Mutating a nanobody against a predicted spore coat protein from Eubacteriales

The target, a predicted Eubacteriales spore coat protein or one domain of it: MDEKELMQDLLTSEKQVISAYSTGITETSCVNLRNTLVNNFKNAQDVQYKIFDTMRQKGWYPTKDAQATEVQQLKDQSNQMMSSLK

The starting nanobody, numbered sequentially like the target: QVQLQESGGGLVQPGGSLRLSCAASGDLSGLKAAGWYRQAPGHQRELVAVKLASGKTKYTESVKGRFTISRDNARKMVYLQMNSLKPEDTAVYYCNAILITRYGGELIMFDYWGQGTQVTVSS

Modelled complex:
């Protein structure tokens, strides 16, 4: 187990925290508790992004040419769909 | 600031047990992971065990089933129970903590280390 694997685990953990807050927000009827959960949810998203960006800066997150190809394919599909809706 | 201090190292015979302790001082808000690394002479420092803020634990393969990491949040302690010790476990063991917290409005990842404690396993 190395630093990259640890950072991947931290990223996964934070995504799970974000999911738990989303569920908790939708299940609470107390306005004060709900507001607290929303603030914590926003903070958890900032933390997740910090972990992600740290990994990206270290070259541990895949930013391959295949991602660019996938974006172009989605653009092509979207353009075709728009054309068919005339 | 966070400071980490290890204790509990020493000399032990093969098959023996030791419990390492890591005392943390300072503000642990934003703690994401706490764990133990070790470094033997002539080797790179390696991760031994980590406990994530989520409660998930991970171990390097060579210590699975023999070592157990735990935390006492009230006392700000991290422990490593080491059982069935082998000569290859001989190393300096370091406590480590990773925090992500705001400093001046910016999120910063902090990586804190103790000074290490020697574990020697020999007959």
């Amino acid at each position: 187990m190395d630093e990259k694997e640890l950072m991947q685990d931290l990223l996964t953990s934070e995504k799970q925290v974000i999911s738990a807050y989303s569920t908790g927000i939708t299940e609470t009827s107390c306005v004060n508790l709900r507001n607290t959960l929303v603030n914590n949810f926003k903070n958890a998203q900032d933390v997740q992004y910090k972990i992600f960006d740290t990994m990206r800066q270290k070259g541990w997150y895949p930013t391959k040419d295949a991602q660019a190809t996938e974006v172009q394919q989605l653009k092509d599909q979207s353009n075709q769909m728009m054309s068919s809706l005339k | 600031q966070v400071q980490l201090q290890e204790s509990g190292g020493g000399l032990v015979q093969p098959g023996g047990s030791l419990r390492l302790s890591c005392a943390a001082s300072g503000d642990l808000s934003g703690l994401k992971a706490a764990g133990w690394y070790r470094q033997a002479p002539g080797h790179q420092r390696e991760l031994v065990a980590v406990k994530l803020a989520s409660g998930k634990t991970k171990y390097t393969e060579s210590v699975k089933g023999r070592f157990t990491i735990s935390r006492d949040n009230a006392r700000k302690m991290v422990y490593l129970q080491m059982n069935s010790l082998k000569p290859e476990d001989t190393a300096v063991y370091y406590c480590n903590a990773i925090l992500i917290t705001r400093y001046g409005g910016e999120l910063i990842m902090f990586d804190y280390w103790g000074q290490g404690t020697q574990v020697t396993v020999s007959s």

All structures and binding effects here come from computation, and none has been measured.

1. The first step pairs K32E in CDR1 with S54R in CDR2. The binder's K32 forms a salt bridge with target E14, while S54 only grazes target S13. The modelled interaction gets weaker, and the variant has no reliable placement on the target. A likely cause is that E32 turns an attraction to E14 into a repulsion, though R54 may contribute.

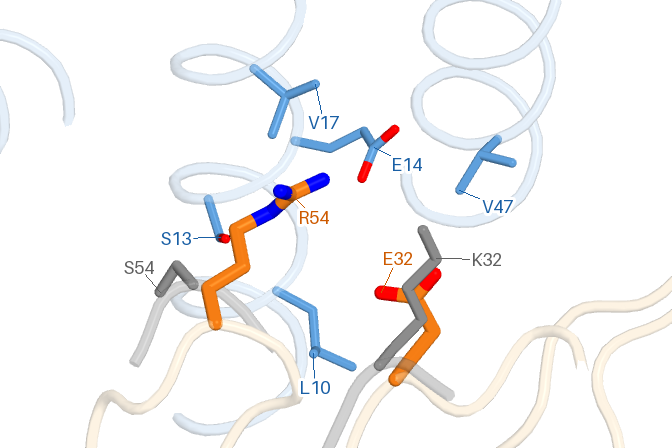
K32E and S54R near target S13 and E14, with old side chains in gray, new ones in orange and target residues in blue. These views use one predicted model apiece and draw its polar contacts as dashes; a bond that most other predictions lack is treated as absent in the text.

2. S54P changes the same peripheral serine, and I100L changes a CDR3 residue resting on target V47 and I51. The pair comes out behind in the prediction, with its binding geometry uncertain. Proline may strain CDR2, or leucine's different branching may fit the hydrophobic patch less well.

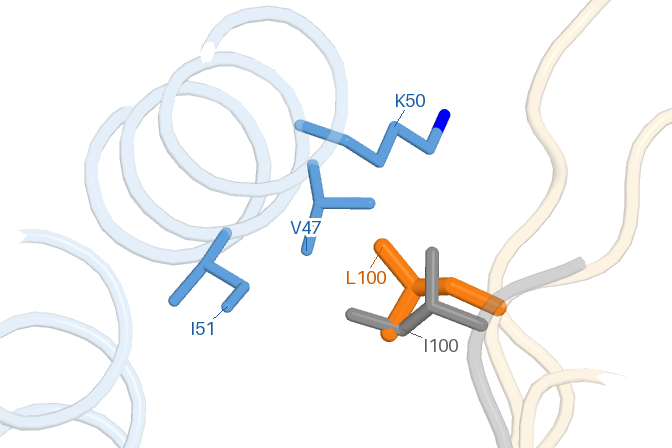
I100L beside target V47, K50 and I51.

3. Next come S54N, beside target S13, and K58R, at a CDR2 lysine that lies against target M1 and D9 and forms a salt bridge with D9. The prediction is about level, so the parent, our best design so far, stays. N54 hydrogen-bonds to S13, and R58 keeps the bridge but leaves M1. Preserving the positive charge probably makes the swap acceptable.

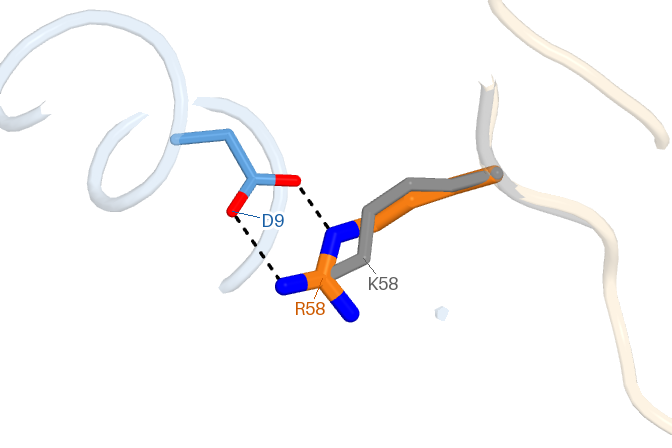
K58R and target D9, with the old binder laid onto the new pose.

4. A33Y enlarges a CDR1 residue that just reaches target L6 and L10. L107R replaces a CDR3 leucine that sits against target D46, V47 and K50, with a backbone hydrogen bond to K50. This variant is predicted to bind far worse and cannot be placed with confidence. Tyrosine may be too bulky, and arginine brings positive charge close to K50.

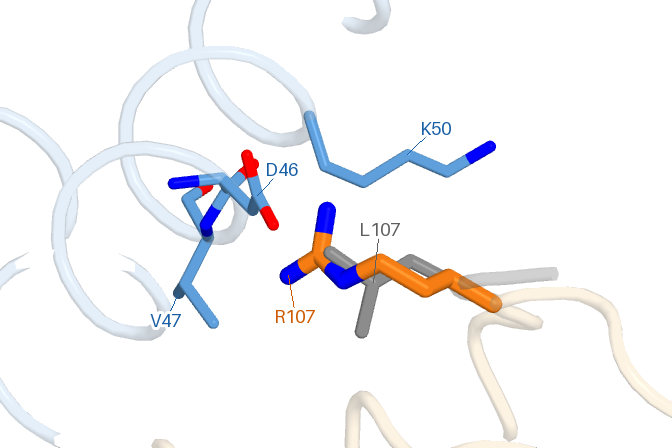
L107R near target D46, V47 and K50, with the variant laid onto the parent's pose.

5. I98S acts alone on a CDR3 isoleucine in contact with target L10. It is predicted to be damaging, and no dependable binding mode emerges. Serine is probably too short and polar to cover the target's leucine.

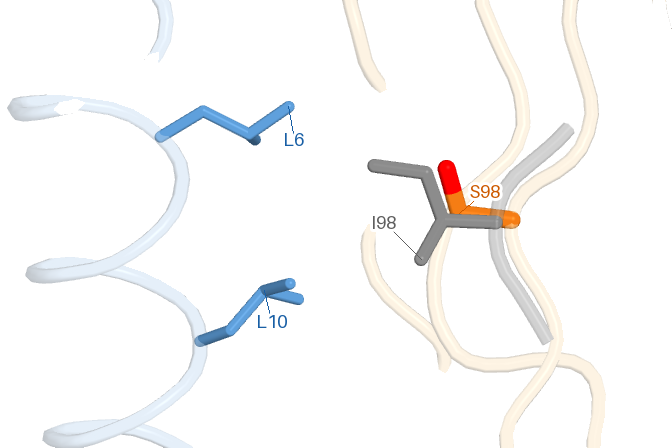
I98S near target L6 and L10.

6. L107M changes only the leucine lying across target D46, V47 and K50. The modelled interaction gets stronger, and this becomes the parent. M107 touches the same three residues and binder I100 now reaches K50, although two hydrogen bonds go: the backbone one to K50, and binder R102's to target N43. Flexible, unbranched methionine may let the loop settle more comfortably on the helix.

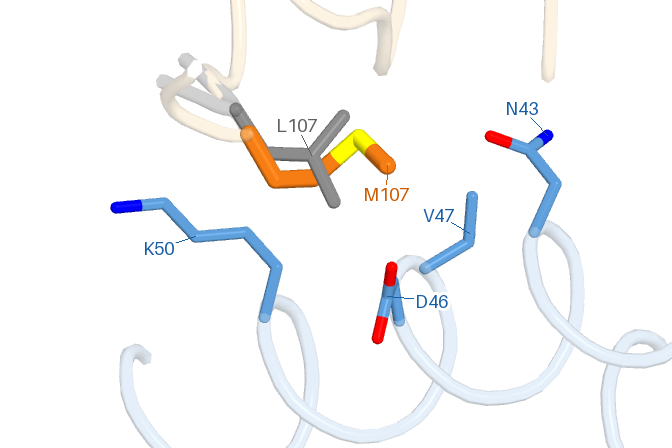
L107M among target N43, D46, V47 and K50.

7. K32Y replaces the lysine that pairs with target E14 and now also touches V47. I100P replaces the isoleucine covering target V47, K50 and I51. The result is far inferior by the score, with no trustworthy pose. Tyrosine cannot make the salt bridge, and proline probably both reshapes CDR3 and covers less of the patch.

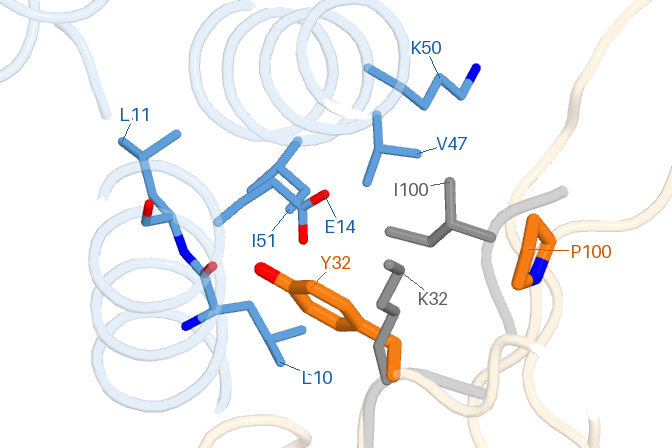
K32Y and I100P near target E14, V47, K50 and I51, with the variant laid onto the parent's pose.

8. V50L lengthens a CDR2 valine that meets target L6, and M109N alters a CDR3 methionine touching target M7, K50, I51 and T54. The prediction puts this pair far behind and leaves its position unresolved. Asparagine is a poor substitute on a largely hydrophobic surface, and leucine may crowd L6, but the two effects cannot be separated.

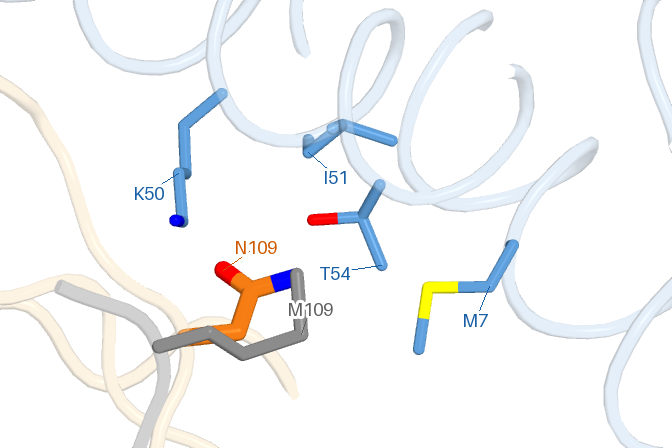
M109N near target M7, K50, I51 and T54, with the variant laid onto the parent's pose.

9. A33V adds two methyl groups to the alanine that brushes target L10. It is predicted to be tolerated, with no real gain, and the parent is unchanged. V33 nestles against both L6 and L10, so there seems to be room for it, but extra contact does not automatically pay.

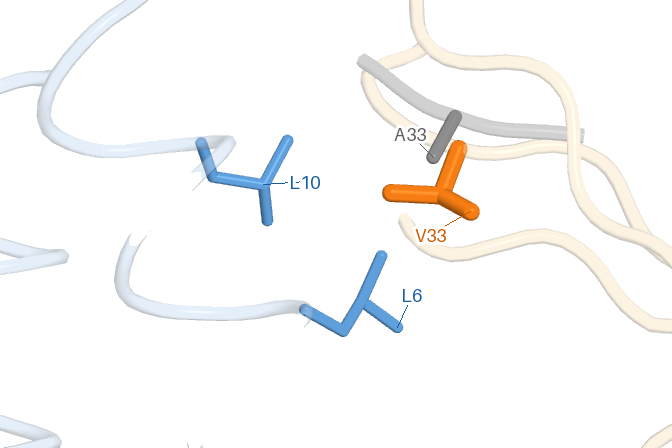
A33V beside target L6 and L10.

10. I98V shortens a residue that now only skims target L6 and M7, while R102Q removes the CDR3 arginine paired with target D46. The variant is predicted to bind worse. V98 has no lasting contact, and Q102 only brushes target N43. Losing the hold on D46 is a plausible cause, along with the reduced reach at 98.

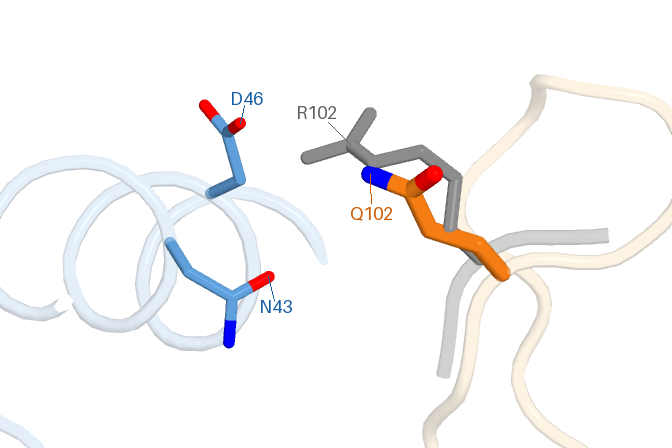
R102Q near target N43 and D46.

11. Two lysines become arginines in K32R and K56R. The first bridges to target E14 and touches V47, and the second, in CDR2, lightly meets target D9. The modelled interaction weakens. R32 keeps the bridge but leaves V47, R56 shifts toward target Q16, and binder L52 gains target L10. These small changes do not clearly explain the decline.

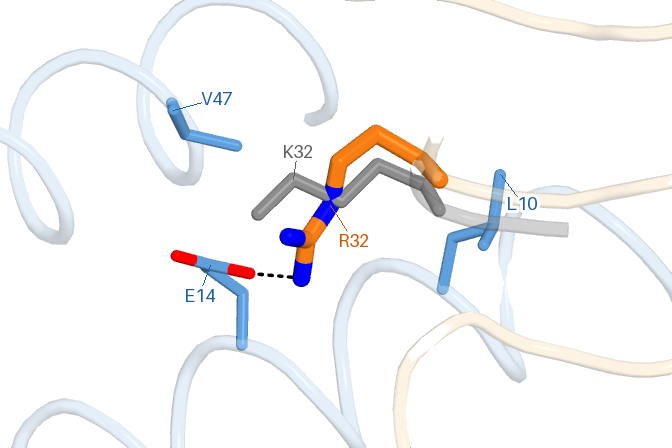
K32R with target L10, E14 and V47.

12. I100F and R102Y put two aromatic rings into CDR3, replacing the isoleucine on target V47, K50 and I51 and the arginine paired with D46. The pair comes out ahead in the prediction and is carried forward. F100 covers the same three residues, while Y102 leans on D46 and hydrogen-bonds to it. Binder M109 loses target I51 and T54. Broader side chains may fit this helix better, though neither mutation is tested alone.

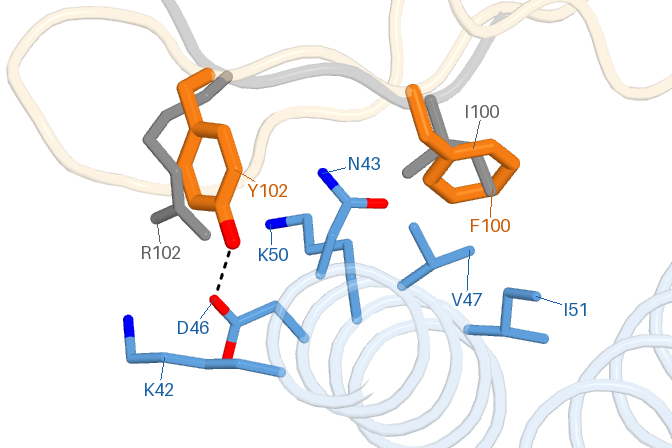
I100F and R102Y along target N43, D46, V47, K50 and I51.

13. K58N removes a lysine that now bridges to both target E5 and D9, and F100N removes the ring on target V47, K50 and I51. Together they are predicted to be severely damaging, and the model finds no convincing arrangement. Giving up a charge pairing and a hydrophobic contact at once probably loosens two separate parts of the interface.

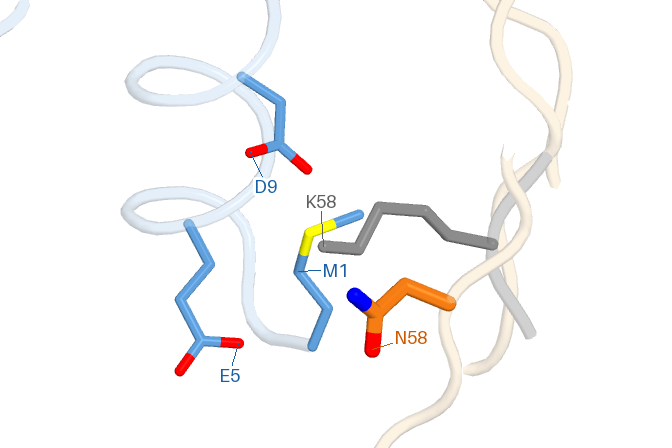
K58N near target M1, E5 and D9.

14. L52I reshapes a CDR2 residue resting on target D9, and I98K puts a charge where isoleucine makes only faint contact with target L6. The variant is superior by the score and becomes the parent. I52 touches D9 and L10, while K98 lies along L6 and forms a salt bridge with target E3. In the framework, binder Y37 gains a hydrogen bond to E3 and L47 reaches L6. Binder A33 also gains L10, although K58 loses E5. Lysine's greasy stem and charged tip seem well suited here, but I52 may share the credit.

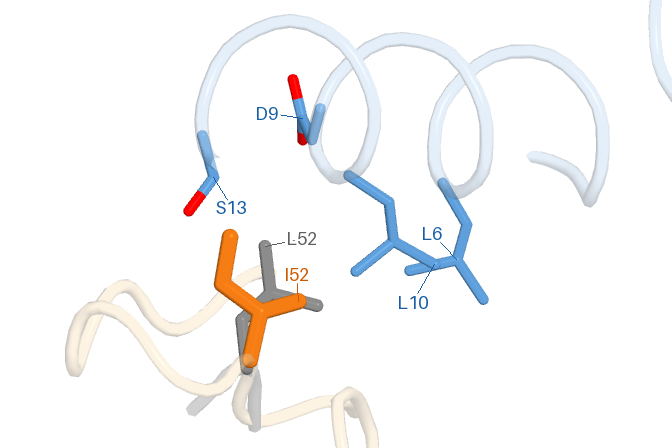
L52I among target L6, D9, L10 and S13.

15. S54N returns on its own, at the serine that skims target S13. Predicted binding is essentially unchanged, and the mutation is not kept. N54 makes fuller contact with S13, apparently too near the edge of the interface to matter.

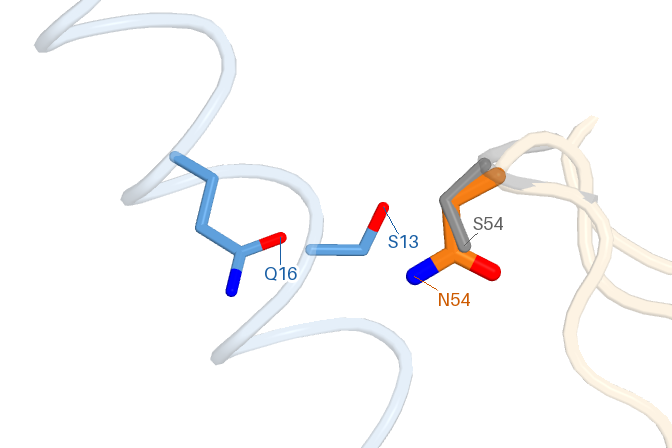
S54N near target S13 and Q16.

16. K32E reverses the charge facing target E14, and V50R replaces the valine on target L6. The modelled interaction gets much weaker. R50 keeps L6 and forms salt bridges with target D2 and D9, but E32, now against L10, sits close to the like-charged E14. Neighboring contacts shift, and binder Y37 loses its bond to target E3. Repulsion at 32 would fit step 1, though the large arginine may also disturb the fit.

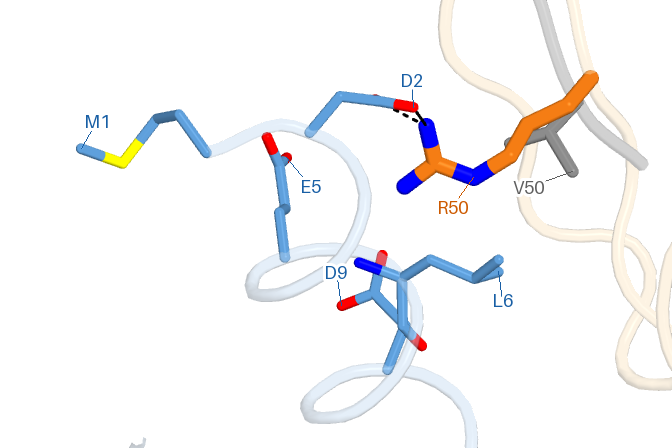
V50R among target M1, D2, E5, L6 and D9.

17. K98H and Y102H replace the lysine on target E3 and L6 and the tyrosine on target N43 and D46. This pair is predicted to bind worse. H98 touches target M7 instead, and H102 keeps the hydrogen bond to D46 without the surrounding packing. Shorter and mostly uncharged, histidine probably cannot fully replace either residue.

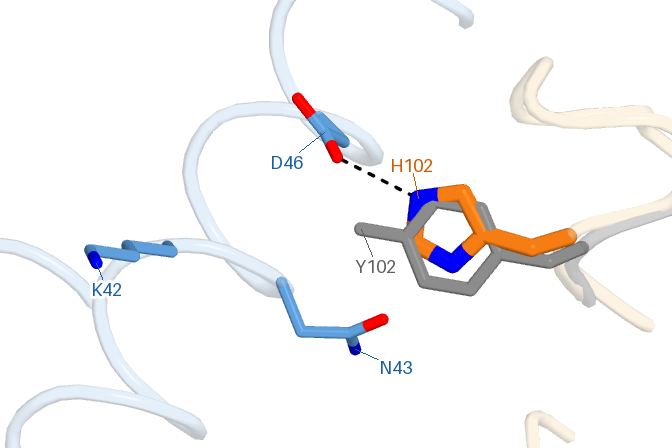
Y102H near target K42, N43 and D46.

18. K98I and M107L restore two starting residues, replacing the lysine on target E3 and L6 and the methionine on target D46, V47 and K50. The variant falls far behind in the prediction. I98 only grazes L6 and L10, L107 misses K50, and the framework contacts from Y37 to E3 and L47 to L6 disappear. This agrees with steps 6 and 14, and suggests that K98 helps seat the framework against the target.

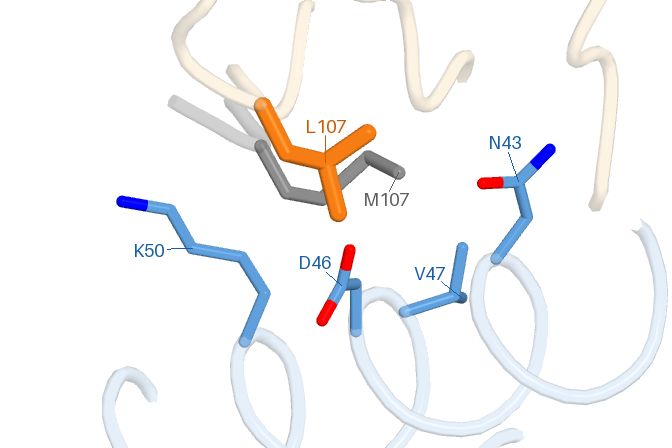
M107L beside target N43, D46, V47 and K50.

19. A33S adds a hydroxyl to the alanine against target L10. The prediction hardly moves, so the parent stays. S33 keeps the contact, suggesting, as valine did, that this position accepts various small side chains.

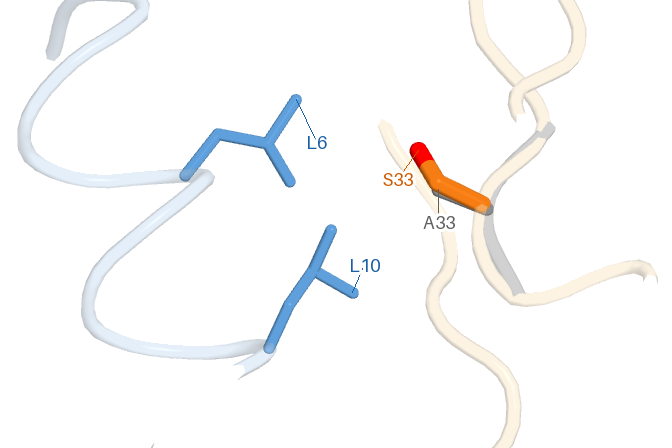
A33S beside target L6 and L10.

The best design is the one from step 14, carrying L52I, I98K, I100F, R102Y and L107M. It is predicted to bind far better than the start, with moderate confidence in the modelled interface.

Its sequence: QVQLQESGGGLVQPGGSLRLSCAASGDLSGLKAAGWYRQAPGHQRELVAVKIASGKTKYTESVKGRFTISRDNARKMVYLQMNSLKPEDTAVYYCNAKLFTYYGGEMIMFDYWGQGTQVTVSS

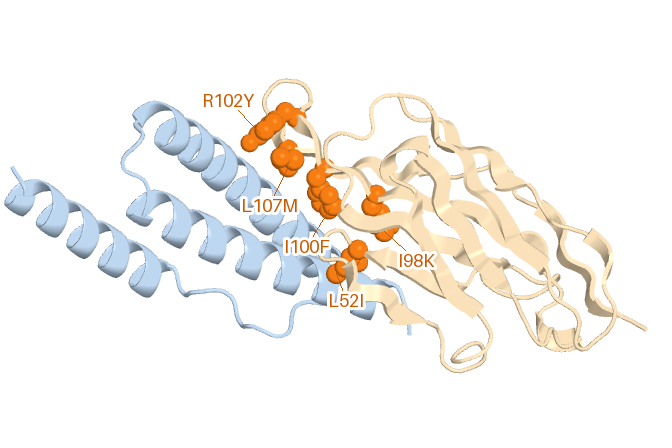
The final complex, with the target in pale blue, the binder in pale orange and side chains that differ from the start as orange spheres.

The predictions favor a binder that covers this target's hydrophobic helix surfaces and meets the acids around them with positive charges or hydrogen bonds. On the stretch from target N43 to I51, that means a large hydrophobic residue at binder position 100, a tyrosine at 102 to pack and hydrogen-bond with D46, and methionine over leucine at 107. Binder L47, V50, I52 and M109 supply nonpolar contacts with target M1, L6, M7 and L10.

Lysines suit the acidic rim: binder K32 faces target E14, K56 and K58 face D9, and K98 reaches E3 alongside Y37. Binder D111 remains near the like-charged E3, and changing it is untested. Small residues suffice at 33, and serine and asparagine do about equally well at 54.

The predictions disfavor serine in place of isoleucine at 98. They also go against variants with an acid at 32, a bulky ring at 33, proline at 54 or 100, arginine at 107, or asparagine at 58, 100 or 109, although each of those comes paired with another mutation and cannot be blamed alone.